The target is lysyl-tRNA synthetase from Enterobacteriaceae, possibly a single domain of it.

Target sequence: MATRCLISASRFEKLTMREAIKKHRPETNMADLDNFDAAKALAESIGIQVEKSWGLGRIVTEIFDEVAEAHLIQPTFITEYPAEVSPLARRNDVNPEITDRFEFFIGGREIGNVSAS

Starting minibinder: SPWKFSIELPEDVEEMEKELDRLQKEILGHVSKFSPEEKEFVKAFFEILKEKMPGIPPEKFENFFRKVDNQ

A model of the two together, with the target as the first chain:
């Protein structure tokens, strides 16, 4: 019953990539993440240099990296990675734009390498 | 600096098991630096991951959980 104990005591988060963007940049219009031109404009507005080869999936992933990844304080499981950035992952049967690629973020620290020891 | 761990689940079970083995080894190489609470979160993540991997024997996860606890 380890899973039950972890759930009851846990501050762990499970977020889609889109949800993580919205949580860490609340002004984000979620519909913009579904539209290439809007997502490109959003990315550029926050300093991302969008390359001509990037499709929507890559742009949204770069937005996530910029606005959400550095701010994941709680241990976090991120789901629904775009197919464009997930070449080895099987596609979702219902929405083939997303895949079974997952990332875990854990805030471990080396005590001896940080002054806070 | 947060730790970032990544896994892609291919359709082929043998390749999926290779990805699982790689991830488990990577985590075990760092797990001694995790707090007890973070170790519990690693196990919770793998319970969720396990649900997406029905072709993988359950003991692969149970063995990993014991190794995490023993670090």
């Amino acid at each position: 019953m380890a899973t039950r104990c972890l759930i009851s005591a846990s501050r762990f988060e499970k977020l889609t990539m889109r949800e993580a963007i919205k949580k860490h940049r609340p002004e984000t219009n979620m519909a913009d993440l579904d539209n290439f031109d809007a997502a490109k404009a959003l990315a550029e507005s926050i300093g991302i240099q969008v390359e001509k080869s990037w499709g929507l999936g890559r742009i949204v992933t770069e937005i996530f990296d910029e606005v959400a990844e550095a701010h994941l304080i709680q241990p976090t499981f991120i789901t629904e990675y775009p197919a464009e950035v997930s070449p080895l992952a099987r596609r979702n049967d219902v929405n083939p734009e997303i895949t079974d690629r997952f990332e875990f973020f854990i805030g471990g620290r080396e005590i001896g390498n940080v002054s806070a020891s | 600096s947060p730790w970032k761990f990544s896994i892609e689940l291919p359709e082929d079970v043998e390749e999926m098991e290779k990805e699982l083995d790689r991830l488990q080894k990577e985590i075990l190489g760092h797990v001694s630096k995790f707090s007890p609470e973070e170790k519990e979160f690693v196990k919770a993540f793998f319970e969720i991951l396990k649900e997406k991997m029905p072709g993988i024997p359950p003991e692969k996860f149970e063995n990993f959980f014991r190794k995490v606890d023993n670090q």

Every structure and outcome here is a computed prediction, and none is a laboratory measurement.

What do the substitutions W3F/I7L/L9A do to the starting binder? Predicted binding is far weaker. These positions, in the binder's strand and the loop after it, keep their backbone hydrogen bonds, and F3 rests on target I106 where W3 met target G108. However, L7 and A9 lose their side-chain packing on target F102, and binder L23 leaves target F104. Backbone pairing probably needs hydrophobic packing alongside it, so the start remains the running best.

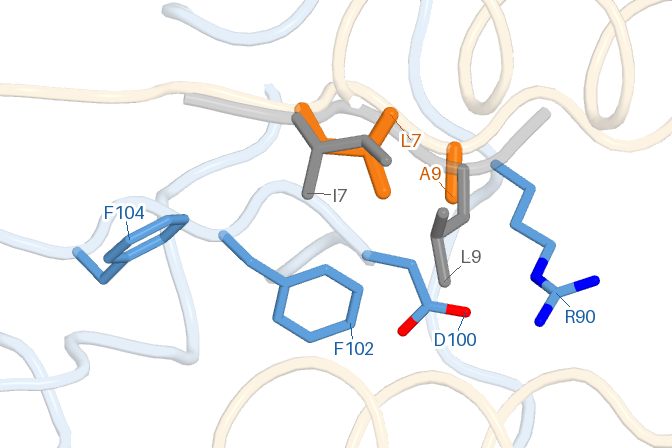
L9A and I7L near target R90, D100, F102 and F104, with old side chains gray, new ones orange and target residues blue. Only one of the repeated predictions is pictured each time, with dashes for its possible hydrogen bonds; the discussion ignores those that don't recur across predictions.

How does E11M/K43E fare? It scores far below the running best, and the calculation cannot place the binder reliably. Binder E11 lies in a loop against target R90, while K43 in the second helix has no consistent partner. Methionine gives up a charge that suits a neighboring arginine, but the reversed charge at 43 could also matter.

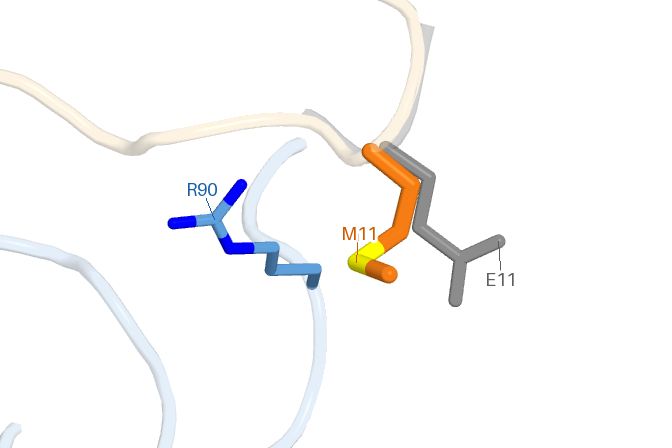
E11M beside target R90, with the variant overlaid on the earlier pose.

What follows from F5Q/E40D/F45L? The predicted effect is strongly negative, and no dependable binding arrangement emerges. In the running best, binder F5 in the strand and F45 in the second helix both press on target F104, with F45 also reaching target F12, T76 and F77. Binder E40 makes no lasting contact. Replacing the rings with a polar amide and a smaller aliphatic group plausibly leaves this hydrophobic surface poorly covered.

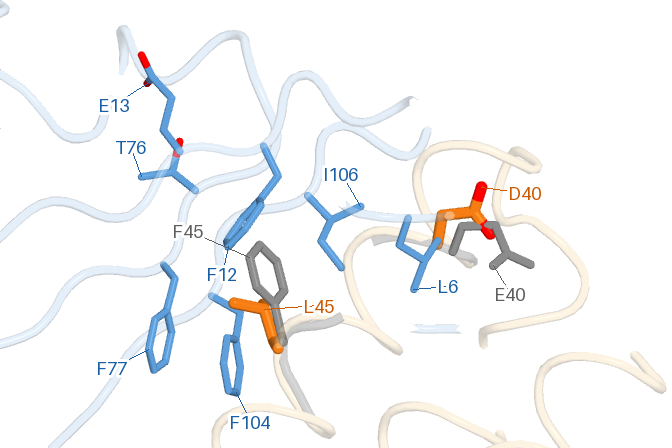
F45L and E40D overlaid on the earlier pose, near target F12, T76, F77 and F104.

Where does P10Y/E40W/K52M land? It falls far below the running best, with the binder's position uncertain. Binder P10 only grazes target L88 and R90, whereas K52, in the second helix, lies on target F102 and hydrogen-bonds to the backbone of target R90. Methionine cannot supply that bond, and tyrosine lacks proline's restraint on the loop. Either loss could contribute, as could the added bulk at 40.

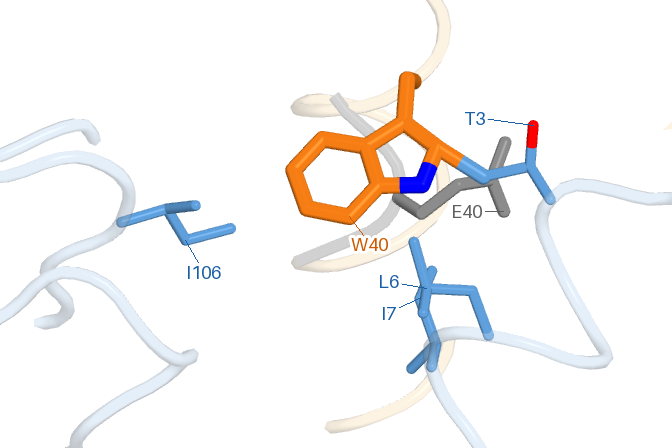
E40W with target T3, L6, I7 and I106.

What about E38K/K52R, both in the second helix? The calculation strongly disfavors the pair and finds no convincing placement. Binder E38 lies against target I106 and accepts a hydrogen bond from the backbone of target G108, a role that lysine's side chain cannot fill. Arginine keeps the charge at 52, but its broad, flat tip may fit differently between target R90 and F102.

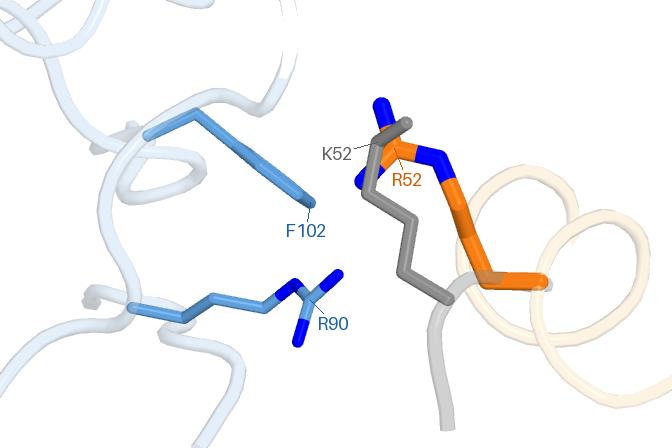
K52R beside target R90 and F102.

How does E8D/F41A compare? It scores above the running best. In the binder's strand, D8 gives up the contact with target S86 and the hydrogen bond to target L88, but forms a salt bridge with target R101. In the second helix, A41 still touches target P75 while releasing target F12, which binder A44 now meets. Binder L49 also gains target F77, and W3 gains target G107. The salt bridge, a closer seating of the helix, or both may explain the gain, and this design becomes the running best.

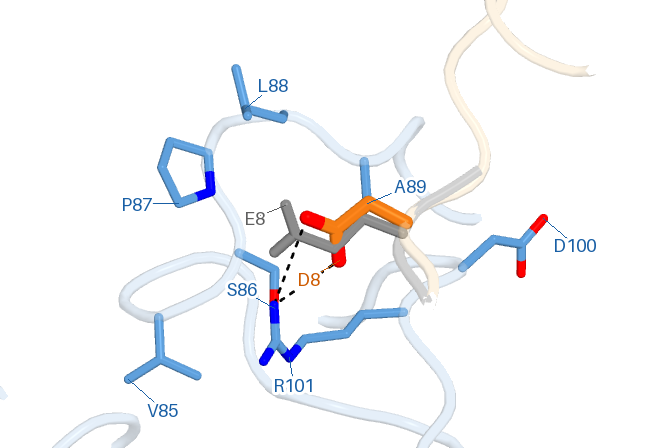
E8D among target S86, L88, A89 and R101.

What happens when P10Y/E38K is added to that design? It is expected to hurt greatly, and the complex has no reliable geometry. Beforehand, binder P10 skims target L88 and R90, and E38 rests on target I106. Each substitution has already appeared in a much weaker prediction, but neither has been tried alone, so the loosened loop and the reversed charge both remain suspects.

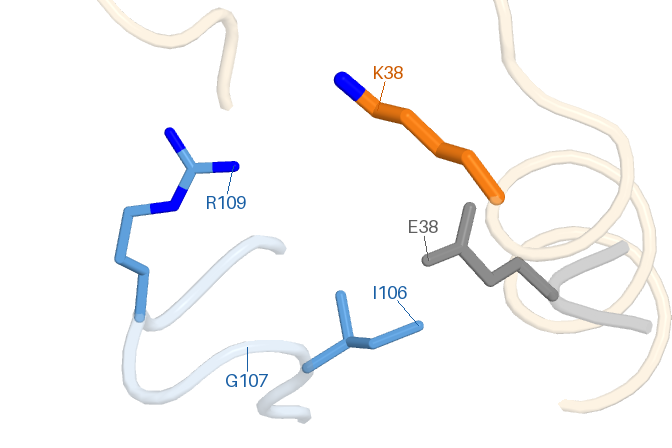
E38K near target I106, G107 and R109.

How does the binder respond to F34Y/F45L? Predicted binding is much weaker, and the binder docks differently. The loop residue F34 covers target I106, but Y34, with its added hydroxyl, finds no stable contact. L45 retains target F77 while losing target F12 and F104. As this is another poor result involving F45L, leucine may be too small to span that aromatic patch.

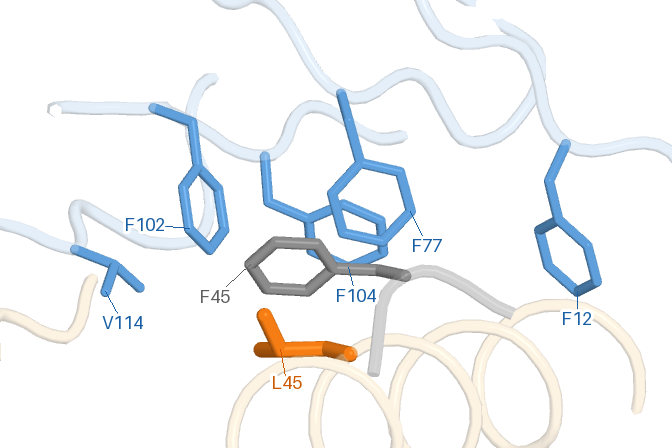
F45L with target F12, F77, F102 and F104.

What is the effect of K4M/E38I? It is predicted to be strongly negative, and the binder moves to another arrangement. In the running best, the strand residue K4 forms a salt bridge with target E69 and lies across target E103 and F105. M4 instead meets target R4 and C5 and pairs with the backbone of target S115, while position 38 moves from target I106 to Q74. The lost charges may have helped hold the binder in register.

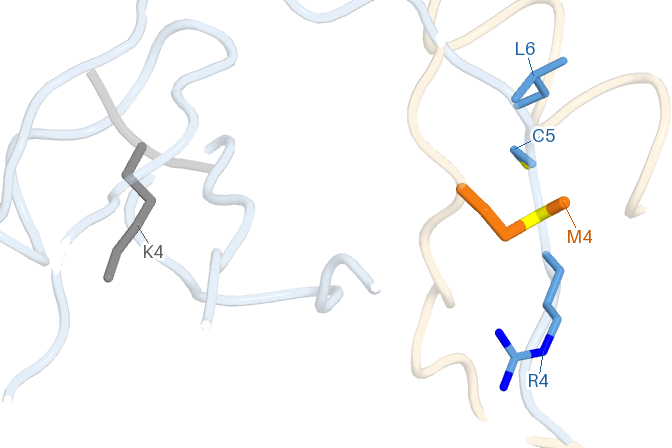
K4M near target R4, C5 and L6, with the old binder overlaid on the new pose.

Where does W3L/D8Q/A44R stand? Predicted binding is stronger. Binder L3 keeps its backbone bond to target I106, although tryptophan's packing on target I106 and G107 disappears. Q8 trades the salt bridge with target R101 for hydrogen bonds to the backbone of target L88 and A89, and regains target S86. Its longer, neutral side chain can both donate and accept hydrogen bonds, which may suit this loop. R44 touches target F12, as alanine did. No single substitution can take the credit, and all three carry forward in the new running best.

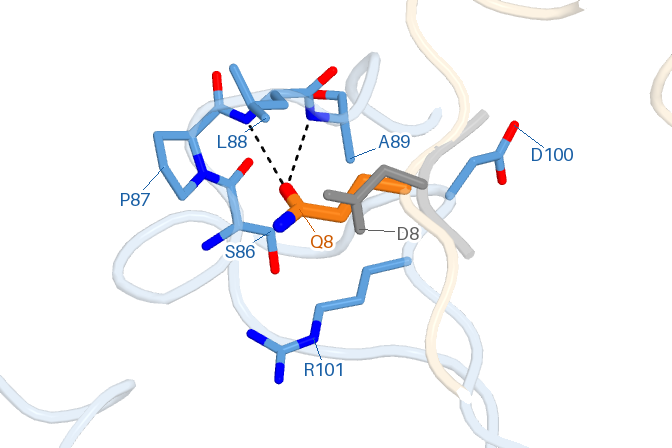
D8Q among target S86, L88, A89 and R101.

What comes of P2Q/L9F/F34L? The design scores far below the running best and cannot be positioned with confidence. All three are binder loop residues: P2 rests on target F105, F34 on target I106, and L9 on target D100 and F102 while bonding through its backbone to target R90 and D100. With L9A also part of a poor design, position 9 may need a medium-sized side chain, though the other substitutions cloud that inference.

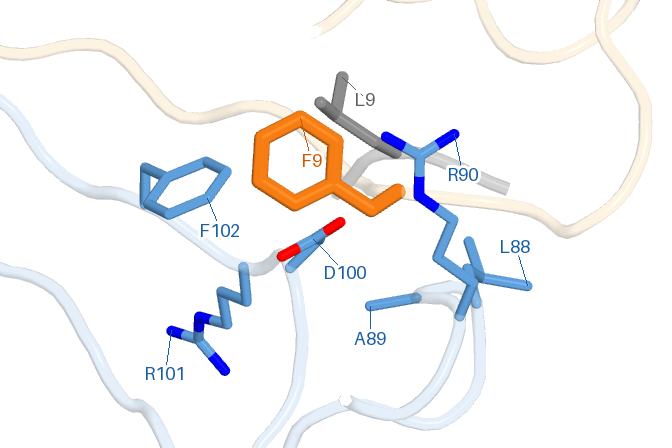
L9F overlaid on the earlier pose, near target R90, D100 and F102.

How does the calculation judge F5Y/R44N/K52R? It strongly disfavors the design, and the binder shifts. Y5 keeps its backbone bond to target F104 but loses packing on target I106, and N44 still touches target F12. R52 stays on target F102 without lysine's hydrogen bond to target R90. Binder Q8 also loses its packing on target L88 and its bond to target A89. Even conservative substitutions seem able to unsettle the fit along the strand.

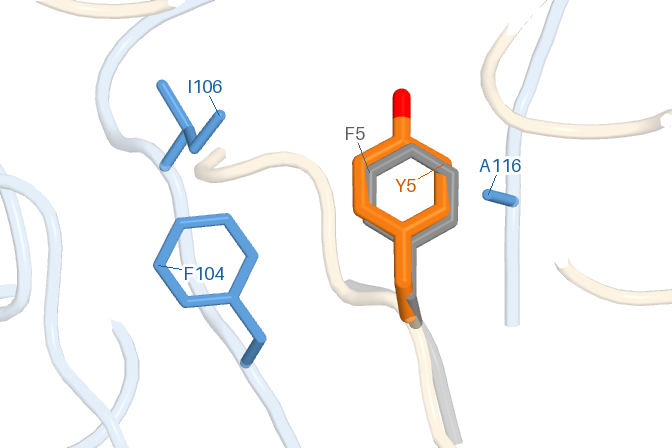
F5Y with target F104, I106 and A116.

What does L3F/E38A do? It is expected to hurt badly, and the binder's placement is unresolved. Both positions meet target I106, L3 through a backbone bond and E38 through packing. Alanine may be too short to maintain that packing. Bulk at 3 is a less persuasive explanation, because earlier designs accommodate tryptophan there.

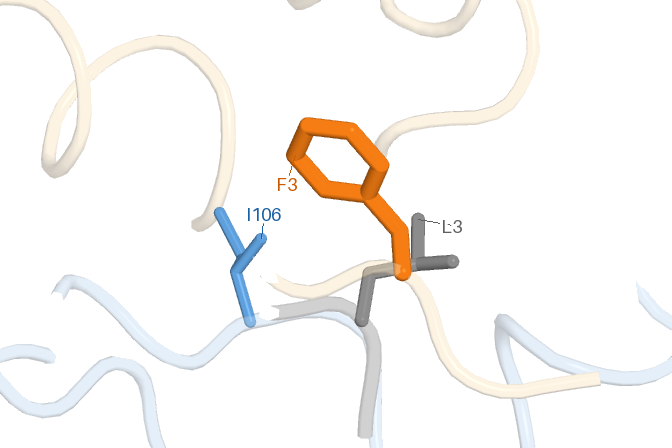
L3F beside target I106, with the variant overlaid on the earlier pose.

How does K4S/I7L/Q8D, all within the binder's strand, turn out? It scores below the running best. S4 loses the salt bridge to target E69 and hydrogen-bonds to target E103, while binder S6 loses its own bond to that residue. L7 again keeps backbone pairing with target F102 without packing on it. D8 exchanges the bonds to the target loop's backbone for the salt bridge with target R101. Since aspartate appears in an earlier improvement, the losses at 4 and 7 are plausible contributors.

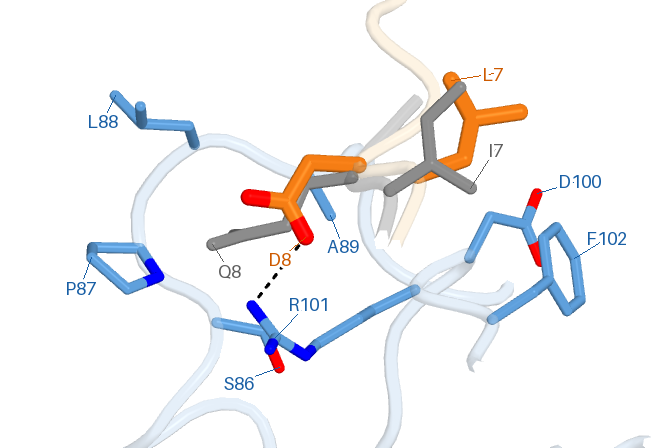
Q8D and I7L near target L88, A89, R101 and F102.

What is the outcome of L3W/F34V/A41D? Predicted binding is far weaker, with no trustworthy docking. W3 restores the starting residue where the binder's backbone pairs with target I106. Valine shortens the side chain that covers the same isoleucine from position 34, and aspartate introduces a charge where binder A41 meets nonpolar target P75. Lost coverage and a partly buried charge are both reasonable explanations.

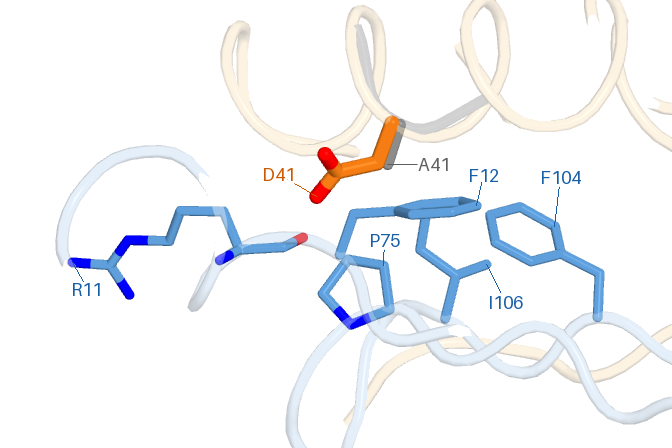
A41D overlaid on the earlier pose, near target F12, P75, F104 and I106.

What does P2A/V42A change? It scores about level with the running best, which stays in place. Binder A2 still rests on target F105, and A42 in the second helix still meets target F104. A methyl group appears sufficient for these nonpolar contacts.

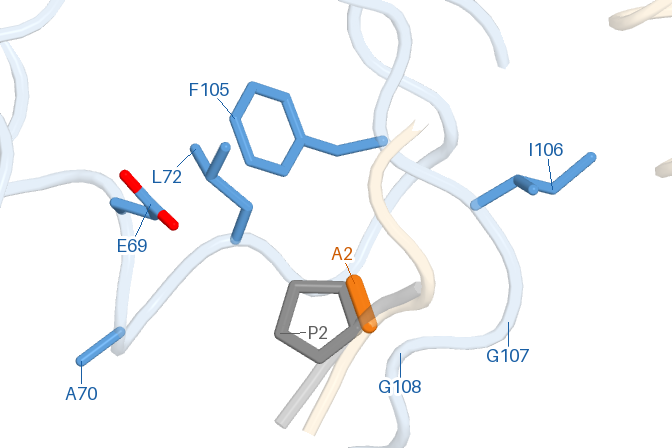
P2A with target E69, L72, F105 and I106.

How does L3M/R44N/F45W measure up? The predicted effect is roughly neutral, so the running best is retained. Binder M3 preserves the backbone bond to target I106, and N44 stays on target F12. W45 keeps target F77 and F104 and extends to target F12, F105 and I106, while binder P2 gains target G108. A larger ring evidently fits, but the contacts do not explain why the broader coverage brings no gain.

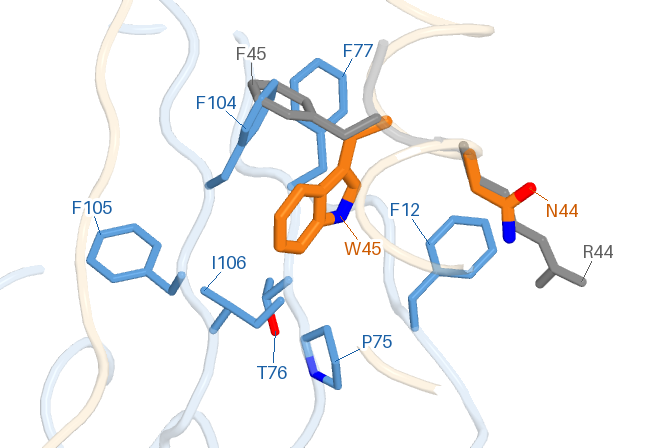
F45W and R44N near target F12, F77, F104, F105 and I106.

The best design overall carries W3L/E8Q/F41A/A44R relative to the start. It scores far above the starting binder, and its interface is predicted with confidence.

Final sequence: SPLKFSIQLPEDVEEMEKELDRLQKEILGHVSKFSPEEKEAVKRFFEILKEKMPGIPPEKFENFFRKVDNQ

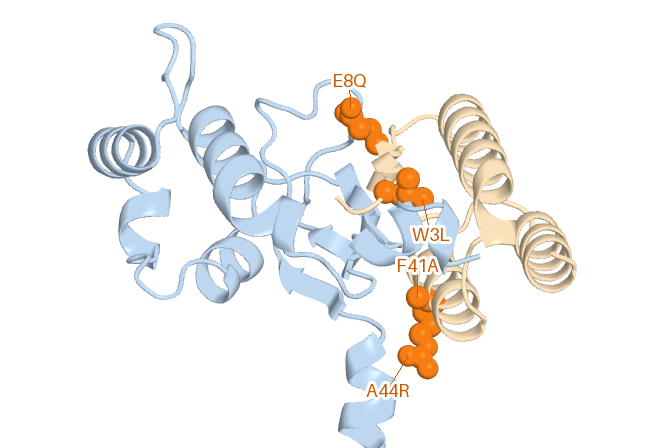
The final complex, with the target pale blue, the binder pale orange and side chains that differ from the start as orange spheres.

The predictions favor a binder whose strand pairs with target F102, F104 and I106 through the backbones of positions 7, 5 and 3. The preferred side chains along it are lysine at 4 for target E69, phenylalanine at 5 for the hydrophobic face, serine at 6 for target E103, and isoleucine at 7 and leucine at 9 for target F102. Glutamine at 8 suits the backbone of target L88 and A89, with aspartate offering an alternative contact to target R101.

Over the same hydrophobic face, the predictions favor a large aromatic at binder 45 for target F77 and F104, supported by I48 and L49, with a small nonpolar residue at 41 beside target P75. Binder F34 and E38 cover target I106, and K52 links target F102 to R90. Binder positions 2, 3, 42 and 44 tolerate some variety.

The calculations argue against shrinking binder 45, adding polarity at 5 or 41, removing the charge at 4, using leucine at 7, and replacing L9, P10, F34, E38 or K52. Because every design combines substitutions, these cautions are inferences from the overall pattern.